# Nanobody mutations at the interface with a YdhG-like domain-containing protein

The target is a YdhG-like domain-containing protein from Eubacteriales.

Target sequence: MKSKYTLKTQPTDKDPMQVIDSIPDEKKQADAKTLLDIFEKTVGKPPVVWGEKFIGYGTCKYRCASGYSGEIYATGFSVTKRKITLHLYLDEPELQSYLKRLGKTTSGKSCVYINKLADIDTSVLAEMLGKAMSYASKLSDKDA

Starting nanobody, numbered sequentially along the chain: EVQLVESGGGLVQAGGSLRLSCVASGIITSLDYSAWYRQPPGNERDWVATISQKYVRYADSVKGRFTVSRDNAKNTLYLQMNSLEPEDTATYYCWDRRSRIWGQGTLVTVSS

Backbone model:
Amino acid sequence: MKSKYTLKTQPTDKDPMQVIDSIPDEKKQADAKTLLDIFEKTVGKPPVVWGEKFIGYGTCKYRCASGYSGEIYATGFSVTKRKITLHLYLDEPELQSYLKRLGKTTSGKSCVYINKLADIDTSVLAEMLGKAMSYASKLSDKDA
Amino acid sequence: EVQLVESGGGLVQAGGSLRLSCVASGIITSLDYSAWYRQPPGNERDWVATISQKYVRYADSVKGRFTVSRDNAKNTLYLQMNSLEPEDTATYYCWDRRSRIWGQGTLVTVSS
Repeated sequence: MKSKYTLKTQPTDKDPMQVIDSIPDEKKQADAKTLLDIFEKTVGKPPVVWGEKFIGYGTCKYRCASGYSGEIYATGFSVTKRKITLHLYLDEPELQSYLKRLGKTTSGKSCVYINKLADIDTSVLAEMLGKAMSYASKLSDKDA
Repeated sequence: EVQLVESGGGLVQAGGSLRLSCVASGIITSLDYSAWYRQPPGNERDWVATISQKYVRYADSVKGRFTVSRDNAKNTLYLQMNSLEPEDTATYYCWDRRSRIWGQGTLVTVSS
């Protein structure tokens, strides 16, 4: 996973529950516990902590133009006191189409940001996760 | 080398019980976050249960029927499965966070 544009986030052997227990806001901590269950049920893969606090599921392969290659999580989430980040490949049009059904969100290039789980429909999130895992598998088959 | 070996699978009639074991061998110092998953025939792997230092969690489909437990002195993870249903038919795998490995699986077949 190292290239000229090296990703700083690497897999760790940290306990995901220790990461969740360290969240200072109790409402965010409770949401993180619920997200852990939703992701595990939907993805069928165990969580791995990447970097300090990103909880990732599965892997996908990538390859840089320089020839450097590696693996990164396929999907995942992180929770801070300010926001919840969901890695859902929003630059893919099929996944972006879910945003109206999902609820009160903001978004970046690949991620959905929410303030709390109560602002979204978690059944729609589960659908998005299924599609996100399929998309991540297609990315792993590409040479870029 | 570290290995996880599942055992205890077999054929059982609906309503019956089985106890699965997952024995860790090699240079494993503890099973501090371990899980059971299952793969029904022709389907993707599903999460079943997780045991960590502070928490035990179950998938909704098995809650109340399955119990995960751990014996760290024997480096063994257990899954007690009661009130089995045909939908529980699957190959059951254990997973360990520290080593990041899967076992080979043990087949459970529940007949109606």

All structures and binding effects are predictions from modelled interfaces, not measurements.

## CDR3 position 100

The first candidate carries R100I in the binder's CDR3, where the arginine hydrogen-bonds to the backbone of target T12. With this mutation, predicted affinity for the target rises. I100 has no lasting contact with the target, and binder Y55 also loses its hydrogen bond to target D21, so the contacts do not explain the gain. R100I is carried forward, and this design becomes the parent, the best so far and the basis for the next mutation.

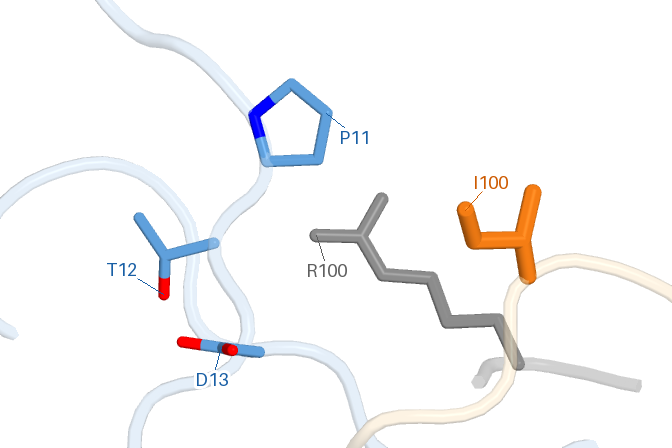
R100I near target P11, T12 and D13, with the old side chain in gray, the new one in orange and target residues in blue. These views use one predicted model apiece and draw its polar contacts as dashes; the text goes by what most predictions agree on, which may be fewer bonds.

## CDR2 positions 53 and 55

Q53R changes a CDR2 glutamine that has no consistent contact with the target. The mutation is predicted to help binding. R53 comes just within reach of target D15, Q18 and D21. These contacts are light, but a long, positive side chain plausibly benefits from the nearby aspartates in a way that neutral glutamine cannot. The parent now carries R100I+Q53R.

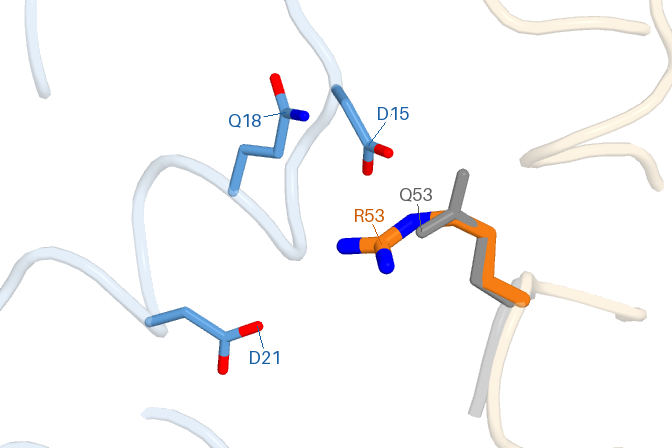
Q53R shown with target D15, Q18 and D21.

The next candidate tests Y55R, at a CDR2 tyrosine that rests against target M17 in the parent. Binding to the target strengthens in the model. R55 gives up the methionine contact and forms a salt bridge with D37, on a target helix. Pairing with this acidic residue appears to be worth more than the packing of the ring. The mutation is kept, making the parent R100I+Q53R+Y55R.

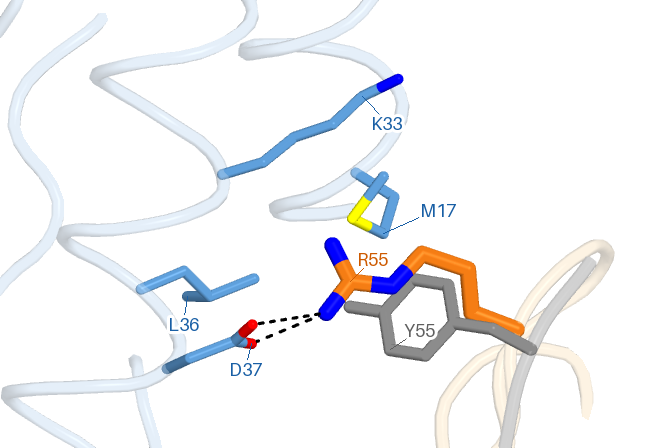
Y55R shown with target M17, K33, L36 and D37.

## CDR3 positions 99 and 100

S99H replaces a CDR3 serine that makes no regular contact with the target. The variant is predicted to bind less tightly than the parent. H99 does not engage the target either, so the contacts offer no explanation, although an indirect effect on the shape of the loop is possible. The parent keeps S99.

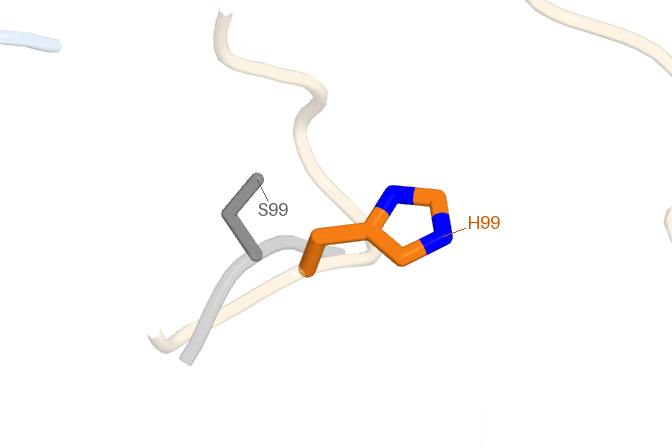
S99H, with no target residue close enough to be drawn.

I100R restores the starting arginine in place of an isoleucine that lies clear of the target. This variant is a much weaker predicted binder than the parent, and the model cannot place it reliably on the target. The direction agrees with the first candidate, since isoleucine is preferred both before and after the CDR2 mutations. Position 100 may act through the conformation or charge of CDR3, but no contact establishes this. I100 stays.

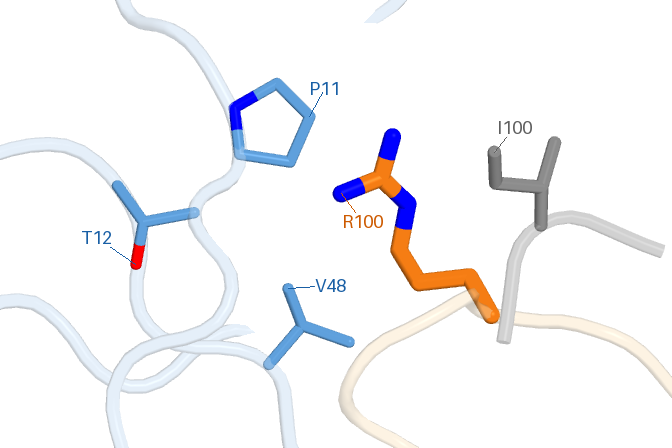
I100R shown with target P11, T12 and V48.

## CDR2 positions 52 and 57

S52D places an acidic side chain at a CDR2 serine that only grazes target M17. Predicted affinity is about level with that of the parent. D52 sits more fully against M17. Elsewhere, binder K54 gains a salt bridge with target D21, while binder R97 loses its packing against target K14. These shifts may offset one another, and the position evidently has room for a short, polar replacement. The mutation is not adopted.

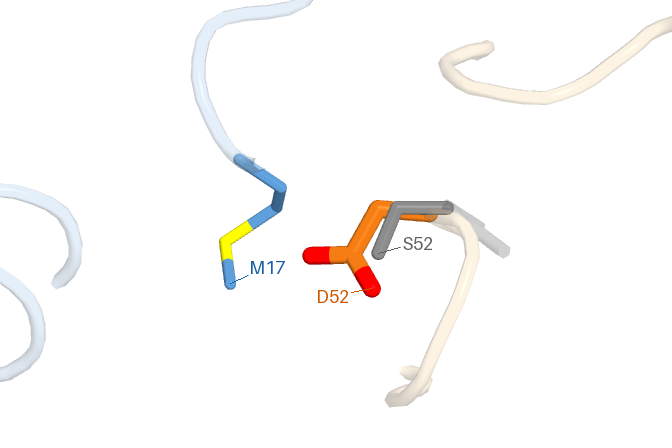
S52D shown with target M17.

R57E reverses the charge of a CDR2 arginine that forms salt bridges with target D37 and E40. Predicted affinity falls steeply, and no dependable binding arrangement emerges. A glutamate here would remove the ion pairing and face the acidic side of the target helix with a like charge, which probably accounts for the loss. The parent keeps R57.

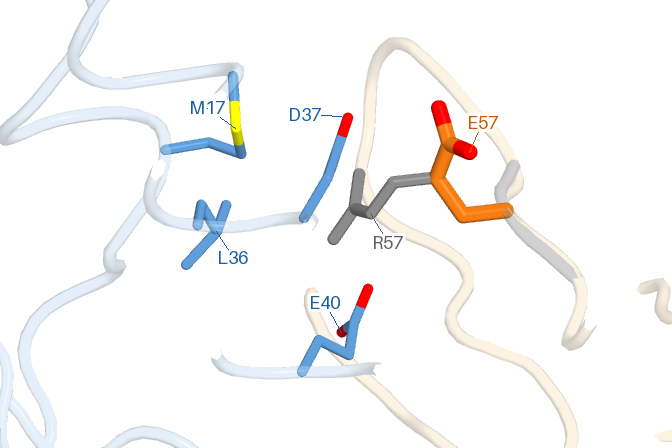
R57E laid onto the earlier design's pose, with target M17, L36, D37 and E40.

S52Y introduces a large aromatic ring where the binder's serine lightly brushes target M17. The mutation severely hurts predicted binding, leaving the position of the nanobody on the target uncertain. Given that aspartate is tolerated, tyrosine may be too bulky for the space beside M17 or for the CDR2 loop itself. S52 is retained.

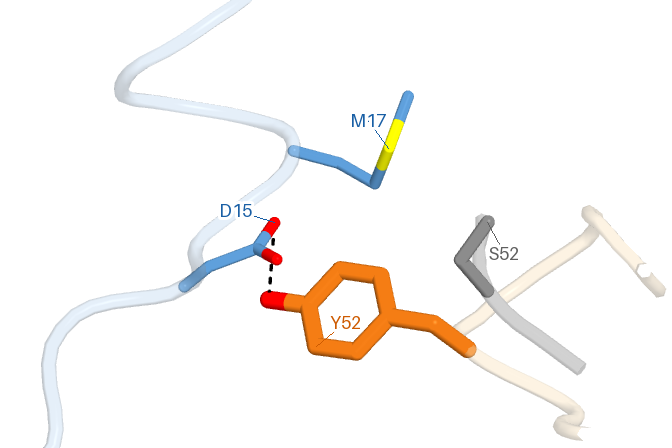
S52Y shown with target D15 and M17.

## CDR1 position 33 and the CDR2 residues beside it

Y33M alters the CDR1 tyrosine that lies against target P16, M17 and P47. In the model, binding drops sharply and the complex has no well-defined geometry. Aromatic rings pack well against prolines. Methionine is hydrophobic but flexible, and it probably cannot supply the broad, flat surface that this patch takes from tyrosine. Y33 remains in the parent.

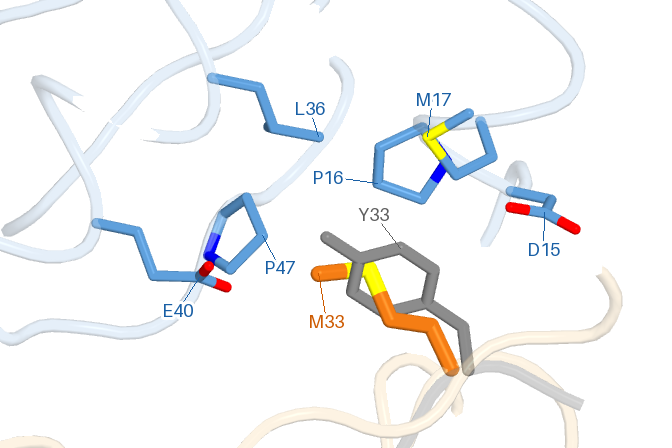
Y33M laid onto the earlier design's pose, with target D15, P16, M17, L36, E40 and P47.

S52I puts a branched, hydrophobic side chain at the CDR2 serine on the edge of target M17. The variant is expected to bind far less tightly than the parent, and its docking is unresolved. Isoleucine might seem a natural partner for methionine, but branching close to the backbone may crowd a site that accepts serine and aspartate. Loss of polarity could also contribute. The mutation is discarded.

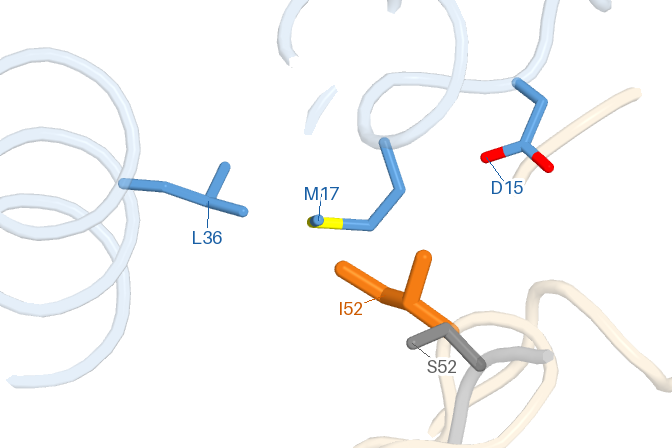
S52I laid onto the earlier design's pose, with target D15, M17 and L36.

R57Y substitutes a neutral aromatic residue for the CDR2 arginine paired with target D37 and E40. As a variant of the parent, it is a far weaker binder by prediction, with no trustworthy placement on the target. Tyrosine brings no negative charge, so repulsion alone cannot explain the results at this position. Together with R57E, it suggests that the arginine's salt bridges are themselves needed. R57 stays.

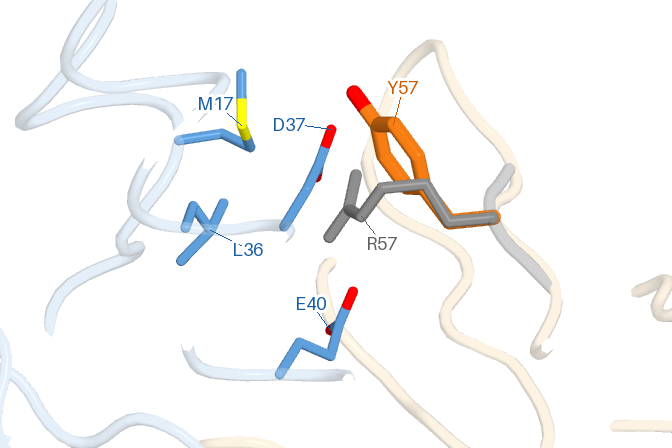
R57Y laid onto the earlier design's pose, with target M17, L36, D37 and E40.

Y33F removes only the hydroxyl from the CDR1 tyrosine that covers target P16, M17 and P47. The result is a loss of predicted affinity, though a smaller one than with methionine. F33 preserves that packing and also touches target D15, while binder Y37 gains a hydrogen bond to the backbone of target K45. The ring thus seems sufficient to hold the binding arrangement.

The contacts do not directly explain the loss. Y33 hydrogen-bonds to target E40 in the starting design, which suggests a polar role for the hydroxyl, but that bond is not seen in the parent. Tyrosine is kept.

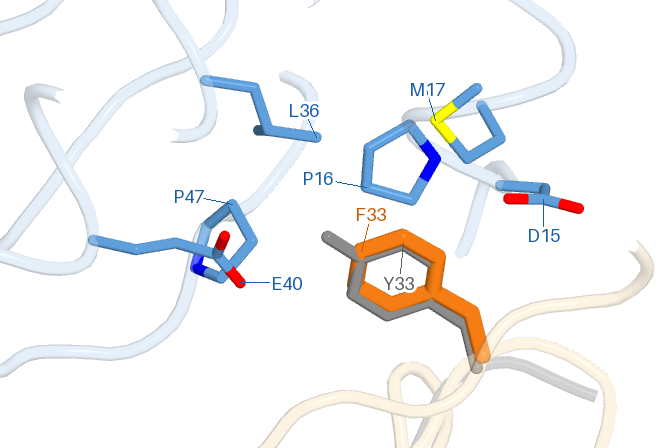
Y33F shown with target D15, P16, M17, L36, E40 and P47.

Y33I exchanges the same tyrosine, with its contacts to target P16, M17 and P47, for a shorter aliphatic residue. Predicted affinity falls by a wide margin. The nanobody adopts a different pose, in which I33 meets target P11 and T12 instead. As with methionine, hydrophobic character without a ring appears insufficient to anchor CDR1 on the original patch. The parent is unchanged.

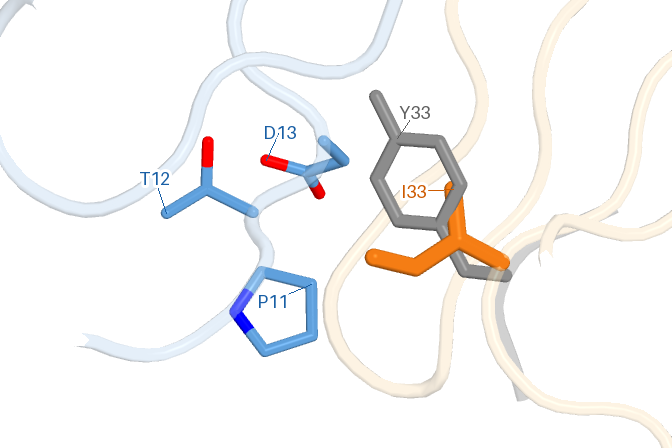
Y33I with the old binder laid onto the new pose, shown with target P11, T12 and D13.

S52P places proline at the CDR2 serine that makes glancing contact with target M17. The mutation greatly harms modelled binding, and no convincing complex forms. Proline is small, so bulk alone is an unlikely cause. It restricts the backbone and lacks both the amide hydrogen and a polar side chain, and so may distort the loop. Of the residues tested here, only the short, polar ones are tolerated. S52 stays.

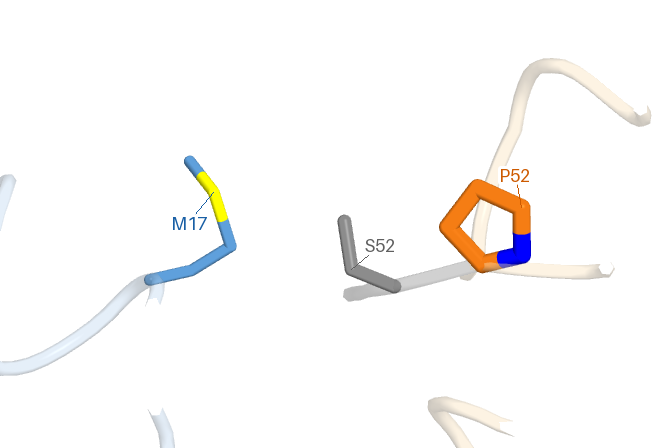
S52P shown with target M17.

## CDR3 position 97 and CDR1 position 33

R97F changes a CDR3 arginine that hydrogen-bonds to the backbone of target D13 and lies along target K14 and D15. Binding drops heavily according to the model, which finds no settled orientation for the nanobody. Phenylalanine cannot donate the side-chain hydrogen bond, and its nonpolar ring is probably a poor match for this charged target loop. The parent retains R97.

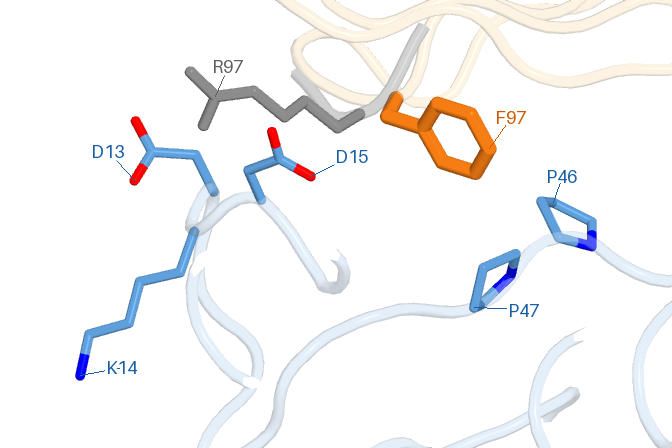
R97F shown with target D13, K14, D15, P46 and P47.

Y33N puts a small, polar amide in place of the CDR1 ring that contacts target P16, M17 and P47. The complex is predicted to be far weaker than that of the parent, and its arrangement is uncertain. Asparagine can form hydrogen bonds but offers little surface for packing. Across the substitutions at this position, the aromatic ring appears to matter most, with the hydroxyl adding a further benefit. Y33 is retained.

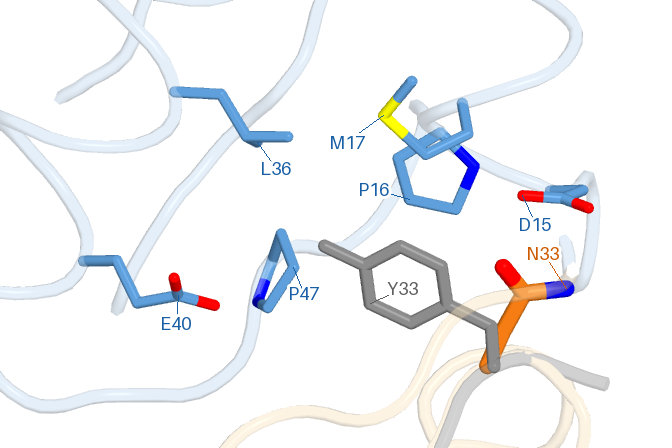
Y33N laid onto the earlier design's pose, with target D15, P16, M17, L36, E40 and P47.

## The complete interface

The best design overall is R100I+Q53R+Y55R. Its predicted binding is far better than that of the starting nanobody, and its interface is modelled with confidence.

Final sequence: EVQLVESGGGLVQAGGSLRLSCVASGIITSLDYSAWYRQPPGNERDWVATISRKRVRYADSVKGRFTVSRDNAKNTLYLQMNSLEPEDTATYYCWDRRSIIWGQGTLVTVSS

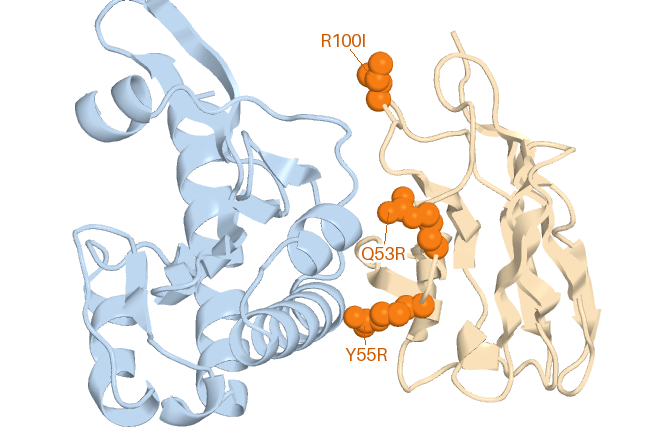
The whole final complex, with the target in pale blue, the binder in pale orange and the side chains that differ from the start as orange spheres.

The predictions favor positive side chains facing the target's acidic residues. In the final model, binder R57 pairs with target D37 and E40, R55 with D37, and R53 with D15. Binder R97 follows the target's D13 to D15 loop and hydrogen-bonds to its backbone. They also favor tyrosine at binder position 33, against target P16, M17 and P47, and a short, polar residue at position 52, either serine or aspartate. Away from direct contact, isoleucine is preferred to arginine at position 100 and serine to histidine at 99, for reasons the contacts leave open.

Other modelled contacts are untested by mutation. Framework Y37 and W102, together with CDR3 W95, gather around target P46, while framework W47 lies against target E40, K41 and G44. Binder T50 hydrogen-bonds to target E40, binder D60 pairs with target K41, and binder R98 touches target D13. Binder D32 sits near the like charge of target D15, a possible weak point.

The changes to avoid, on these predictions, are removing the ring or hydroxyl at position 33, placing a bulky, branched or backbone-restricting residue at 52, and exchanging R57 for an acidic or aromatic residue or R97 for phenylalanine. Added positive charge is favored where it faces target carboxylates, as at positions 53 and 55, but not at position 100.